Nanobody design against pregnancy-specific beta-1-glycoprotein 5

The target is the Ig-like V-type domain of human pregnancy-specific beta-1-glycoprotein 5. Every structure here is modelled, and every binding outcome is derived from scoring the interfaces of those models, not from an experiment.

Target sequence, numbered from its first residue: QVTIEALPPKVSEGKDVLLLVHNLPQNLAGYIWYKGQLMDLYHYITSYVVDGQINIYGPAYTGRETVYSNASLLIQNVTREDAGSYTLHIIKRGDRTRGVTGYFTFNLYL
Starting nanobody, numbered the same way, straight through: QVQLVESGGGLVQVGGSLRLSCVVSGSYSGLSFMGWYRQAPGKRREMVADIDFNGNARYAGSVKGRFTISRDNAKKTSYLQMNNVKPEDTGVYYCRLIASGDYWGQGTQVTVSS

Folding the sequences together gives this model.
């Protein structure tokens, strides 16, 4: 089961946070990160396509996010707007179903 | 059910042109990343071109300058315009959609004759 944790677990405004992904399945086609719980165009931050190692940036991308090959998401210089829920959608190669979804929520600490 | 249906394949003379279309039907969420791949007999399936949601296109070196990928998001369709075709372009062309899942079409045959 895919799990996500924040590093550091308590992040303050202006600092960096890594949303570290655990138990990533094998044989993946790509990953898609969304801000919030809805997986639609307006919440789409960024994605990674394994074939060709392609980074694709969506309407919710702020320029402060980096996705890594292990699907983890770095958010630099965190703002109040960055706090809240995140959705990771993982697409297995050749899988015609809705793949695997991970959810995570973080709050800022003073 | 998500289905990808290719069309436009067939016989084309060396130096000619052909336009492939891929229509996506069914419900999918998010995304999307669309691509065209090809496979000659006895060879591995290889990337030909792909295009992201924002319209940024990438090409295999063997087709750059000759092929153009495009997409129509309203029609859920991708296109591959093949110009100045060569014998090595012969193969089965498959469209791909990476969205809520990783979907492939059944393929359309392109045969380049001299």
């Amino acid at each position: 089961q895919v799990t996500i944790e924040a590093l550091p677990p308590k992040v303050s405004e202006g600092k960096d946070v890594l949303l570290l992904v655990h138990n990533l399945p094998q044989n993946l086609a790509g990953y898609i990160w969304y801000k919030g719980q809805l997986m639609d165009l307006y919440h789409y931050i960024t994605s990674y396509v394994v074939d060709g190692q392609i980074n694709i940036y969506g309407p919710a991308y702020t320029g402060r996010e980096t996705v890594y090959s292990n699907a983890s998401l770095l958010i630099q210089n965190v703002t109040r707007e960055d706090a809240g829920s995140y959705t990771l959608h993982i697409i297995k190669r050749g899988d015609r179903t809705r793949g695997v979804t991970g959810y995570f929520t973080f709050n800022l600490y003073l | 059910q998500v289905q990808l249906v290719e069309s436009g394949g067939g016989l084309v003379q060396v130096g000619g042109s052909l336009r492939l279309s891929c229509v996506v039907s069914g419900s999918y969420s998010g995304l999307s990343f669309m691509g065209w791949y090809r496979q000659a007999p006895g060879k591995r399936r290889e990337m030909v071109a792909d295009i992201d949601f924002n319209g940024n296109a990438r090409y295999a070196g063997s087709v750059k300058g000759r092929f153009t990928i495009s997409r129509d998001n309203a029609k859920k369709t991708s296109y591959l315009q093949m110009n100045n075709v060569k014998p090595e372009d012969t193969g089965v062309y498959y469209c791909r959609l990476i969205a809520s899942g990783d979907y492939w079409g059944q393929g359309t045959q392109v045969t380049v004759s001299s």

1. The starting design is the first running best. Its CDR2 carries Phe53. What does the replacement p.Phe53Ser do to binding? Prediction: binding is essentially unchanged, and the running best stays as it is. Phe53 lies against target Leu41, while Ser53 only grazes target Tyr44 and Ile56. A large aromatic side chain gives way to a small polar one at almost no predicted cost, which suggests that the contact with Leu41 contributes little here.

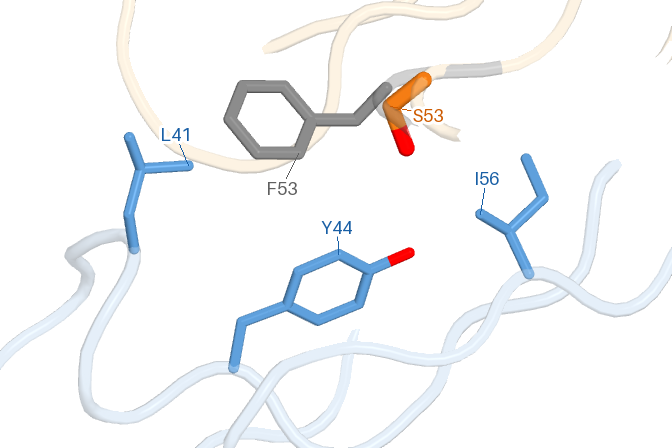
Close-up of p.Phe53Ser with target Leu41, Tyr44 and Ile56; the old side chain is gray, the new one orange and the target's residues blue. These views use one predicted model apiece and draw its polar contacts as dashes; a bond that most other predictions lack is treated as absent in the text.

2. Phe53 is still in place. Two other CDR2 positions now change together, p.Asp50Glu and p.Asn54Leu. How does the pair fare? Prediction: binding is strongly reduced, so neither replacement is kept. In the running best, Asp50 touches target Ile54 lightly, and the side chain of Asn54 hydrogen-bonds to the backbone of target Tyr57. The model finds no reliable placement for the new pair, so there are no new contacts to compare. Leu54 cannot make a side-chain hydrogen bond, which may matter, but the two changes are not separated.

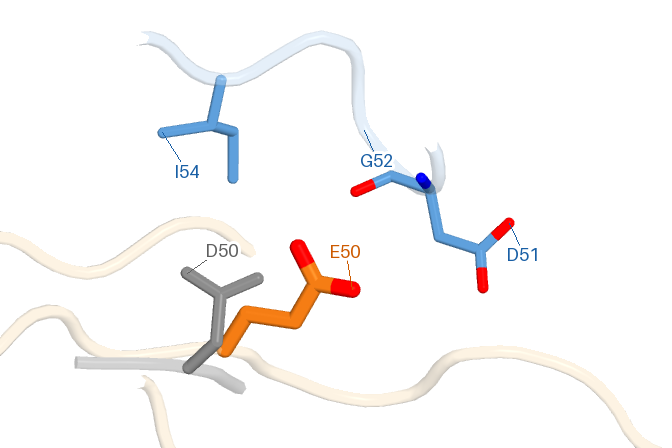
Close-up of p.Asp50Glu with target Asp51, Gly52 and Ile54.

3. The next design joins p.Asp50Thr in CDR2 to p.Arg96Gln in CDR3. Does it bind better or worse than the running best? Prediction: it ranks worse, and the running best stands. Binder Arg96 forms a salt bridge with target Asp51, although it also sits near the like charge of target Arg93. Gln96 keeps no steady contact with the target, while Thr50 touches Ile54 as lightly as Asp50 did. New contacts appear elsewhere, including a hydrogen bond from binder Tyr37 to target Asp51. Losing the positive charge opposite Asp51 is a likely cost, though Thr50 may share the blame.

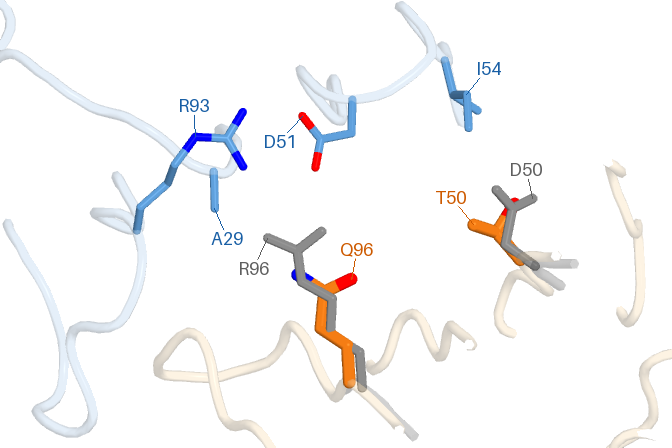
Close-up of p.Arg96Gln and p.Asp50Thr with target Ala29, Asp51, Ile54 and Arg93.

4. Near the end of CDR3 sits Tyr103. What follows from exchanging one aromatic residue for another, p.Tyr103Trp? Prediction: the replacement is much less likely to bind, by the model, and is dropped. The side chain of Tyr103 hydrogen-bonds to the backbone of target Arg96 and also lies against that residue. With Trp103 the complex cannot be placed reliably, so its contacts are unknown. One possible reason is that Trp keeps an aromatic ring but lacks the hydroxyl of Tyr.

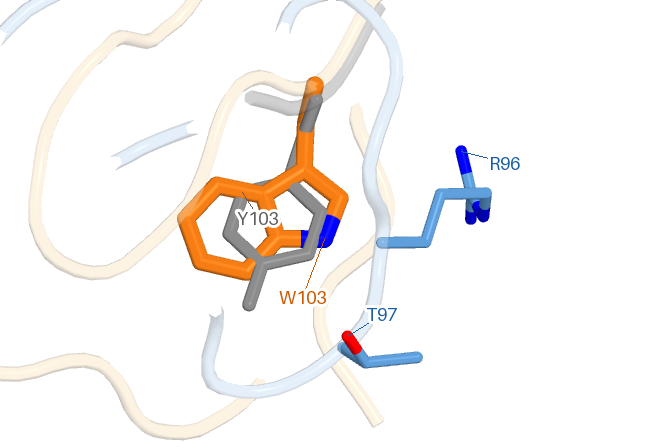
Close-up of p.Tyr103Trp with target Arg96 and Thr97.

5. Two loops change at once in the next design, with p.Leu31Ile in CDR1 and p.Arg58Leu in CDR2. Where does it rank? Prediction: much worse than the running best, which is retained. Leu31 only brushes target Tyr34 and Tyr44, whereas Ile31 sits firmly against both and against Leu41. Leu58 keeps the contact that Arg58 has with target Ile54. Elsewhere, binder Phe33 loses its contact with Ile54, and Asn54 loses its hydrogen bond to the backbone of Tyr57. The lost positive charge at position 58 may contribute, but this pair cannot show which replacement does the harm.

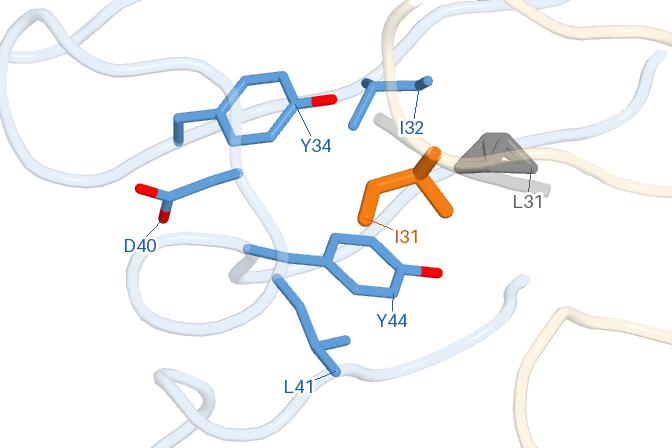
Close-up of p.Leu31Ile with target Ile32, Tyr34, Asp40, Leu41 and Tyr44.

6. Tyr103 remains in the running best, and target Arg96 beside it is positively charged. Does a negative charge suit this spot, as in p.Tyr103Asp? Prediction: the replacement impairs binding, and Tyr103 stays. Asp103 makes only slight contact with target Arg96, in place of Tyr103's hydrogen bond and close packing. Binder Asp102 also loses its contact with target Arg93, while Ser29 gains one with Met39. The opposite charge apparently does not make up for the missing ring and hydroxyl.

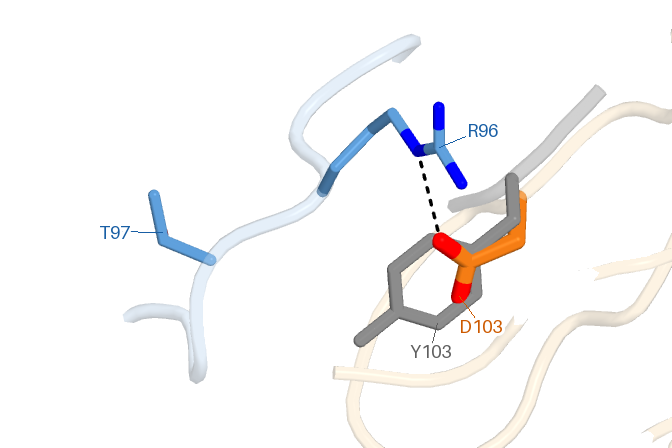
Close-up of p.Tyr103Asp with target Arg96 and Thr97.

7. Position 98, in the middle of CDR3, holds Ile. Leu has the same size and is just as greasy, but branches differently. What does p.Ile98Leu do? Prediction: binding is improved, and Leu98 is carried forward in a new running best. Ile98 rests against target Ile91 alone; Leu98 reaches Ala29 and Val49 as well. The gain comes even though the backbone of binder Ser100 loses its hydrogen bond to target His89. The likely reason is that the shape of Leu fits this hydrophobic patch better.

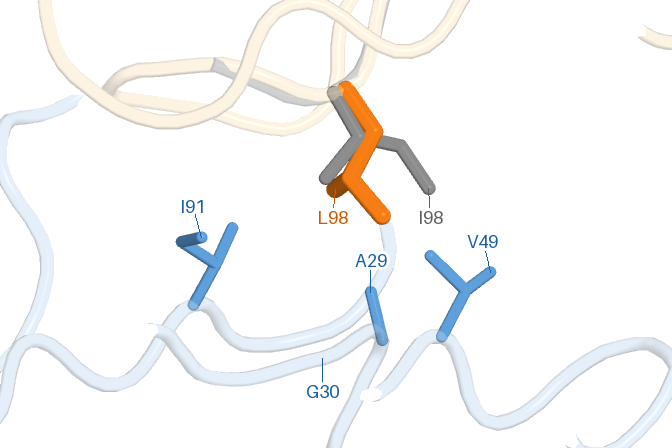
Close-up of p.Ile98Leu with target Ala29, Gly30, Val49 and Ile91.

8. With Leu98 in place, attention moves to Phe33 in CDR1. How does the smaller hydrophobic residue in p.Phe33Val perform? Prediction: this design ranks worse, so Phe33 is kept. Phe33 packs against target Val49, Ile54 and Ile56, but Val33 makes only light contact with Val49 and Ile56. Asn54 loses its hydrogen bond to the backbone of Tyr57. There are gains too, such as a hydrogen bond from the side chain of Arg58 to the backbone of target Asp51, yet they do not offset the change. Val is probably too small to fill the space of the aromatic ring.

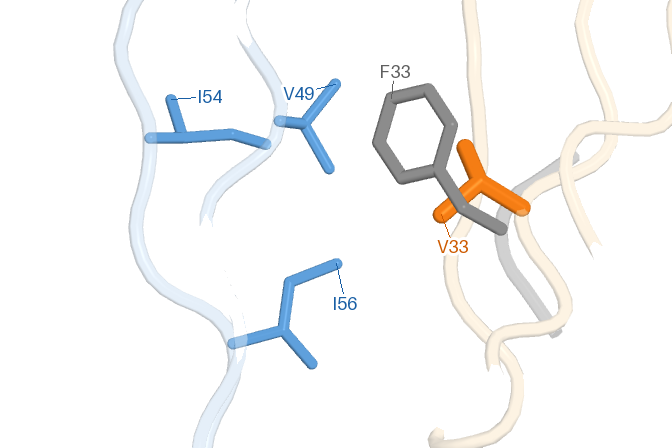
Close-up of p.Phe33Val with target Val49, Ile54 and Ile56.

9. Two neighbours in CDR3 change together, p.Gly101Trp and p.Asp102Lys. Is the result more or less likely to bind? Prediction: far less likely, by the model, and the running best is unchanged. Gly101 only skims target Ile91, Asp95 and Thr97. Asp102 does more: it contacts Ala29, Arg93 and Gly94, its side chain hydrogen-bonds to the backbone of Gly94, and its backbone pairs with that of Asp95. The new design has no dependable pose to compare. Lys102 would put a positive charge where a negative one faces target Arg93, a plausible penalty, but bulky Trp101 could be equally responsible.

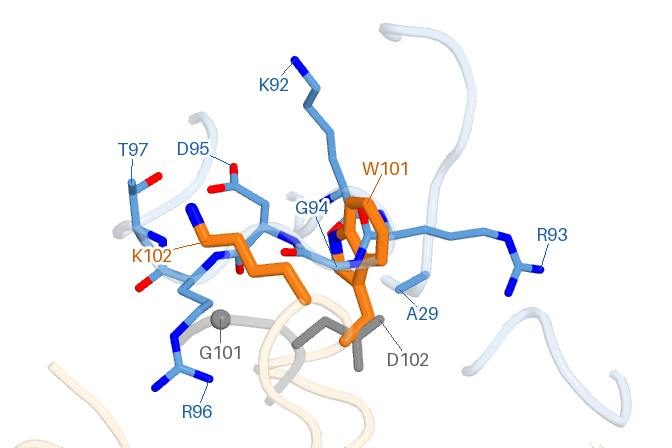
Close-up of p.Asp102Lys and p.Gly101Trp, laid onto the earlier design's pose, with target Ala29, Lys92, Arg93, Gly94, Asp95, Arg96 and Thr97.

10. Phe33 is tested with a polar side chain this time, p.Phe33Asn. What becomes of predicted binding? Prediction: it is reduced, and Phe33 remains. Asn33 still sits against target Val49 and Ile56 but gives up Ile54, while binder Phe53 gains a contact with target Tyr44. A small polar side chain is probably a poor partner for a surface made of Val and Ile.

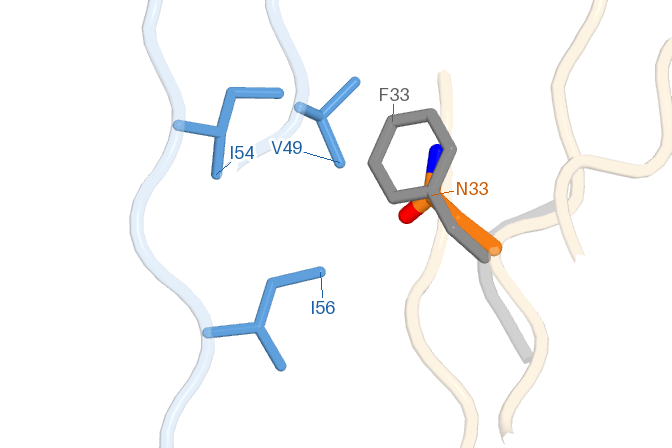
Close-up of p.Phe33Asn with target Val49, Ile54 and Ile56.

11. One design combines p.Leu31Val in CDR1 with p.Leu98Phe in CDR3. All the residues involved are hydrophobic. Does the pair help? Prediction: binding is strongly reduced, and both Leu residues stay. Val31 packs against target Leu41 and Tyr44, where Leu31 has only light contacts. Phe98 keeps Ala29, Val49 and Ile91 and adds Gly30 and Ile32. The one recorded loss is the hydrogen bond from Asn54 to the backbone of Tyr57. These contacts do not readily explain so large a drop, and the two replacements are not separated.

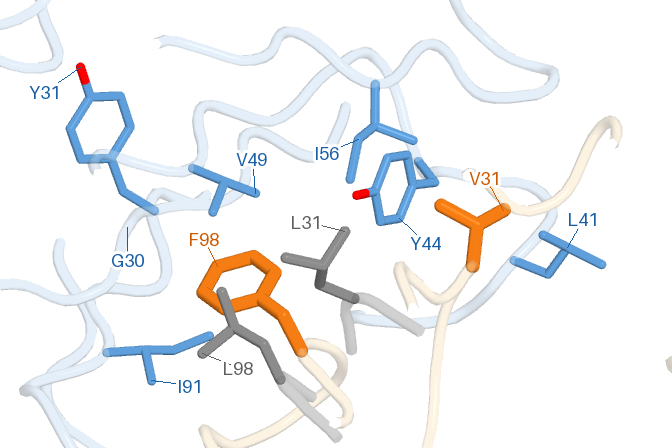
Close-up of p.Leu98Phe and p.Leu31Val with target Gly30, Tyr31, Leu41, Tyr44, Val49, Ile56 and Ile91.

12. Here p.Arg58Leu, in CDR2, is made on its own. Where does this single replacement leave the design? Prediction: it ranks much worse than the running best, so Arg58 is retained. Leu58 still lies against target Ile54, just as Arg58 does. Around it, Phe33 loses Ile54 and Asn54 loses its hydrogen bond to the backbone of Tyr57, while Leu31 gains Leu41. The direct hydrophobic contact survives, so the missing positive charge is the likelier problem.

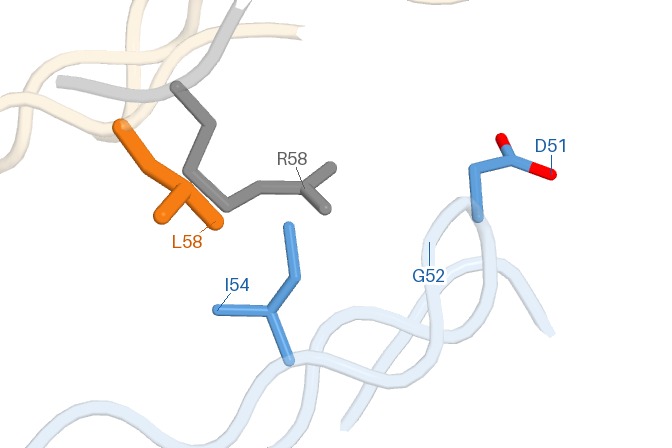
Close-up of p.Arg58Leu with target Asp51, Gly52 and Ile54.

13. The next design pairs p.Asp50Tyr in CDR2 with p.Tyr103Ala in CDR3, adding an aromatic ring at one site and removing one at the other. What is the balance? Prediction: binding is strongly impaired, and neither change is kept. Tyr50 packs against target Val49 and Ile54, more than Asp50 manages, and binder Tyr37 gains a hydrogen bond to target Asp51. Ala103, however, only grazes target Arg96. Losing the ring and hydroxyl at position 103 probably costs more than the new contacts return, though Tyr50 may also do harm.

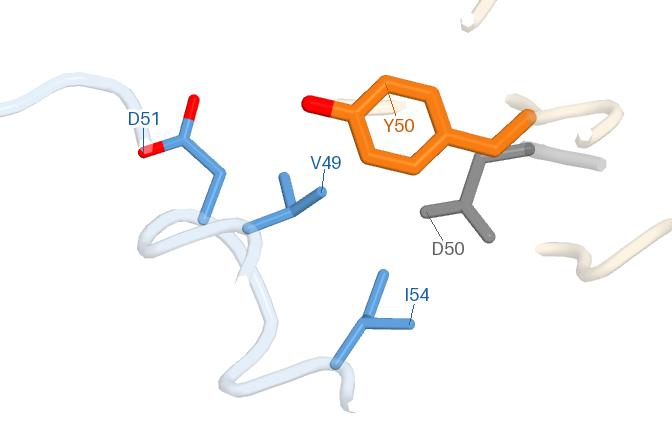
Close-up of p.Asp50Tyr with target Val49, Asp51 and Ile54.

14. Now p.Arg58Asn in CDR2 is joined by p.Leu98Ile in CDR3, which restores the starting residue at position 98. How does this compare with the running best? Prediction: it is much less likely to bind, by the model, and is set aside. Asn58 has only a faint contact with target Ile54. Ile98 touches Ile91 but no longer Ala29 or Val49. Ser29 gains a hydrogen bond to target Arg98. Asn is polar but uncharged, so a need for positive charge at position 58 would fit, with the change at position 98 perhaps adding to the loss.

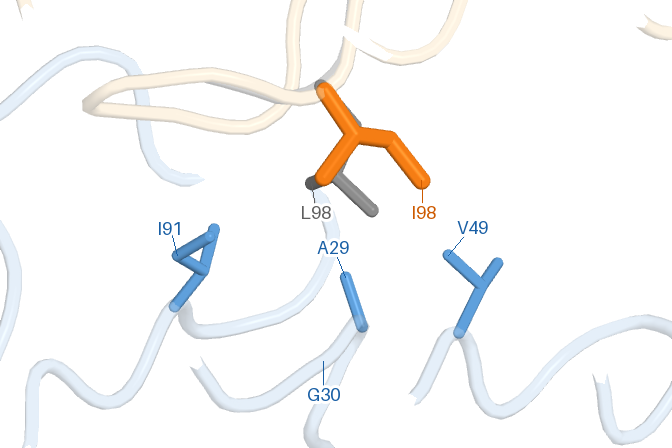
Close-up of p.Leu98Ile with target Ala29, Gly30, Val49 and Ile91.

15. In CDR3, p.Leu98Phe returns with a new partner, p.Gly101Ile. Does this combination rank higher or lower? Prediction: much lower, and Leu98 and Gly101 both stay. Leu98 packs against target Ala29, Val49 and Ile91, and Gly101 lies lightly near Ile91, Asp95 and Thr97. The model cannot settle on a pose for the new pair, so the contacts offer no direct explanation. Both new side chains are larger than the old ones, and crowding is possible.

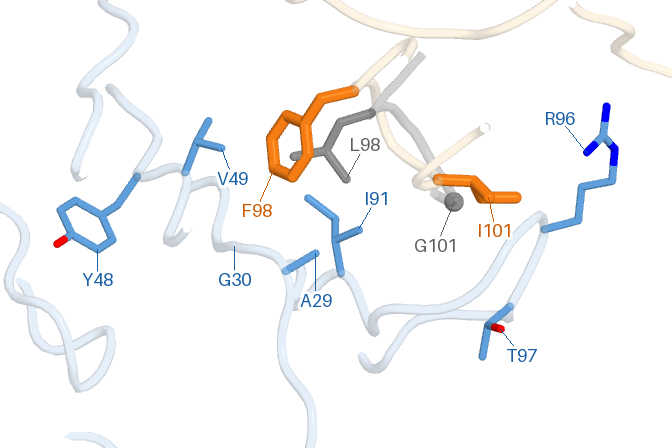
Close-up of p.Leu98Phe and p.Gly101Ile with target Ala29, Gly30, Tyr48, Val49, Ile91, Arg96 and Thr97.

16. Two adjacent CDR1 residues change, p.Gly30Met and p.Leu31Ser, so the hydrophobic side chain in effect moves one position along. What does that do? Prediction: binding is improved, and both replacements are carried forward alongside Leu98. Gly30 barely meets target Tyr34, whereas Met30 packs against Leu41 and Tyr44. Leu31's scattered light contacts vanish, as Ser31 has no lasting contact with the target. The backbone of Ser100 also regains its hydrogen bond to target His89. Met30's hydrophobic contact is a reasonable explanation, but the pair is only tested together.

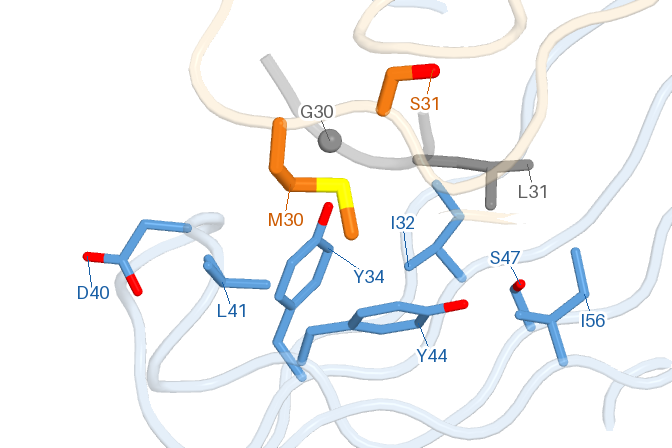
Close-up of p.Leu31Ser and p.Gly30Met with target Ile32, Tyr34, Asp40, Leu41, Tyr44, Ser47 and Ile56.

17. The running best now has Met30, Ser31 and Leu98. What happens when p.Ser32Asp in CDR1 is combined with p.Asp102Phe in CDR3? Prediction: binding is strongly reduced, and the running best is kept. Ser32 makes only passing contact with target Ile32, Tyr44, Ser47 and Ile56, while Asp102 holds its contacts with Ala29, Arg93, Gly94 and Asp95. No trustworthy pose emerges for the new design. Phe102 removes the negative charge near target Arg93, a likely cost, though Asp32 may contribute.

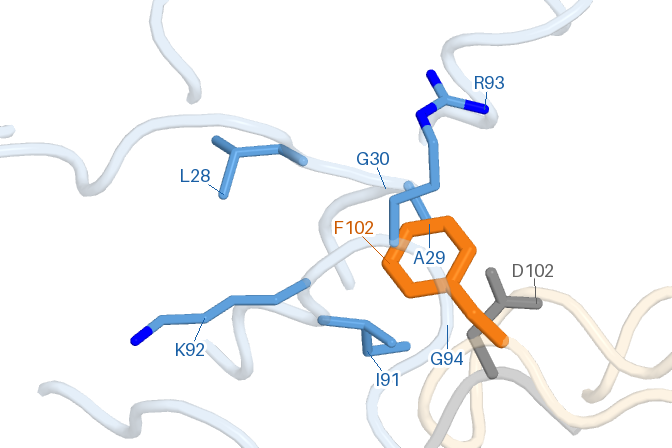
Close-up of p.Asp102Phe, laid onto the earlier design's pose, with target Leu28, Ala29, Gly30, Ile91, Lys92, Arg93 and Gly94.

The overall best is therefore the starting design with p.Gly30Met, p.Leu31Ser and p.Ile98Leu, and it is predicted to bind better than the start.

Final nanobody: QVQLVESGGGLVQVGGSLRLSCVVSGSYSMSSFMGWYRQAPGKRREMVADIDFNGNARYAGSVKGRFTISRDNAKKTSYLQMNNVKPEDTGVYYCRLLASGDYWGQGTQVTVSS

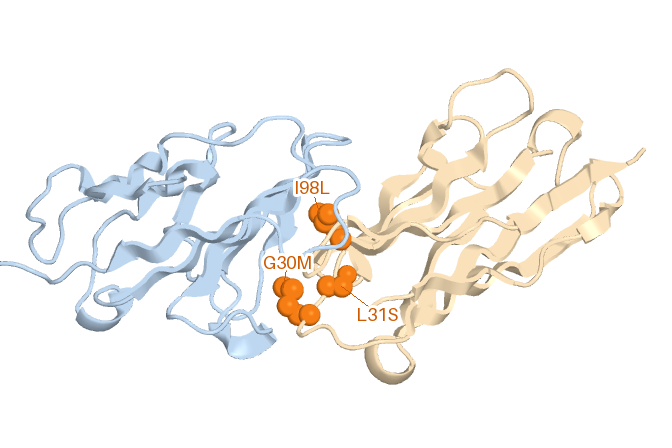
The whole final complex, with the target in pale blue, the binder in pale orange and the side chains that differ from the start as orange spheres.

What does this target want from a binder? The predictions favor a hydrophobic centre with polar and charged contacts around it. In the centre, position 33 favors Phe against target Val49, Ile54 and Ile56, since both smaller replacements rank worse. Position 98 favors Leu over Ile against Ala29, Val49 and Ile91; Phe appears there only in poorly ranked pairs, so its own effect is unsettled. Met30 beside Ser31 is favored next to target Leu41 and Tyr44, as a pair. Phe53 seems open to change.

Around that centre, position 58 favors Arg, because Leu alone is strongly disfavored and Asn does badly in a pair. Position 103 favors Tyr, whose ring and hydroxyl are not matched by Trp or Asp, nor apparently by Ala. The predictions also support keeping Arg96 opposite target Asp51, Asp102 near target Arg93, and Asn54 by the backbone of Tyr57, but more tentatively, since these were changed only in pairs. The same doubt covers Asp50, Ser32 and Gly101.

What to avoid, then, is trimming Phe33, removing the charge of Arg58, or replacing Tyr103. Extra contacts alone are a poor guide: several designs gain them and still rank worse.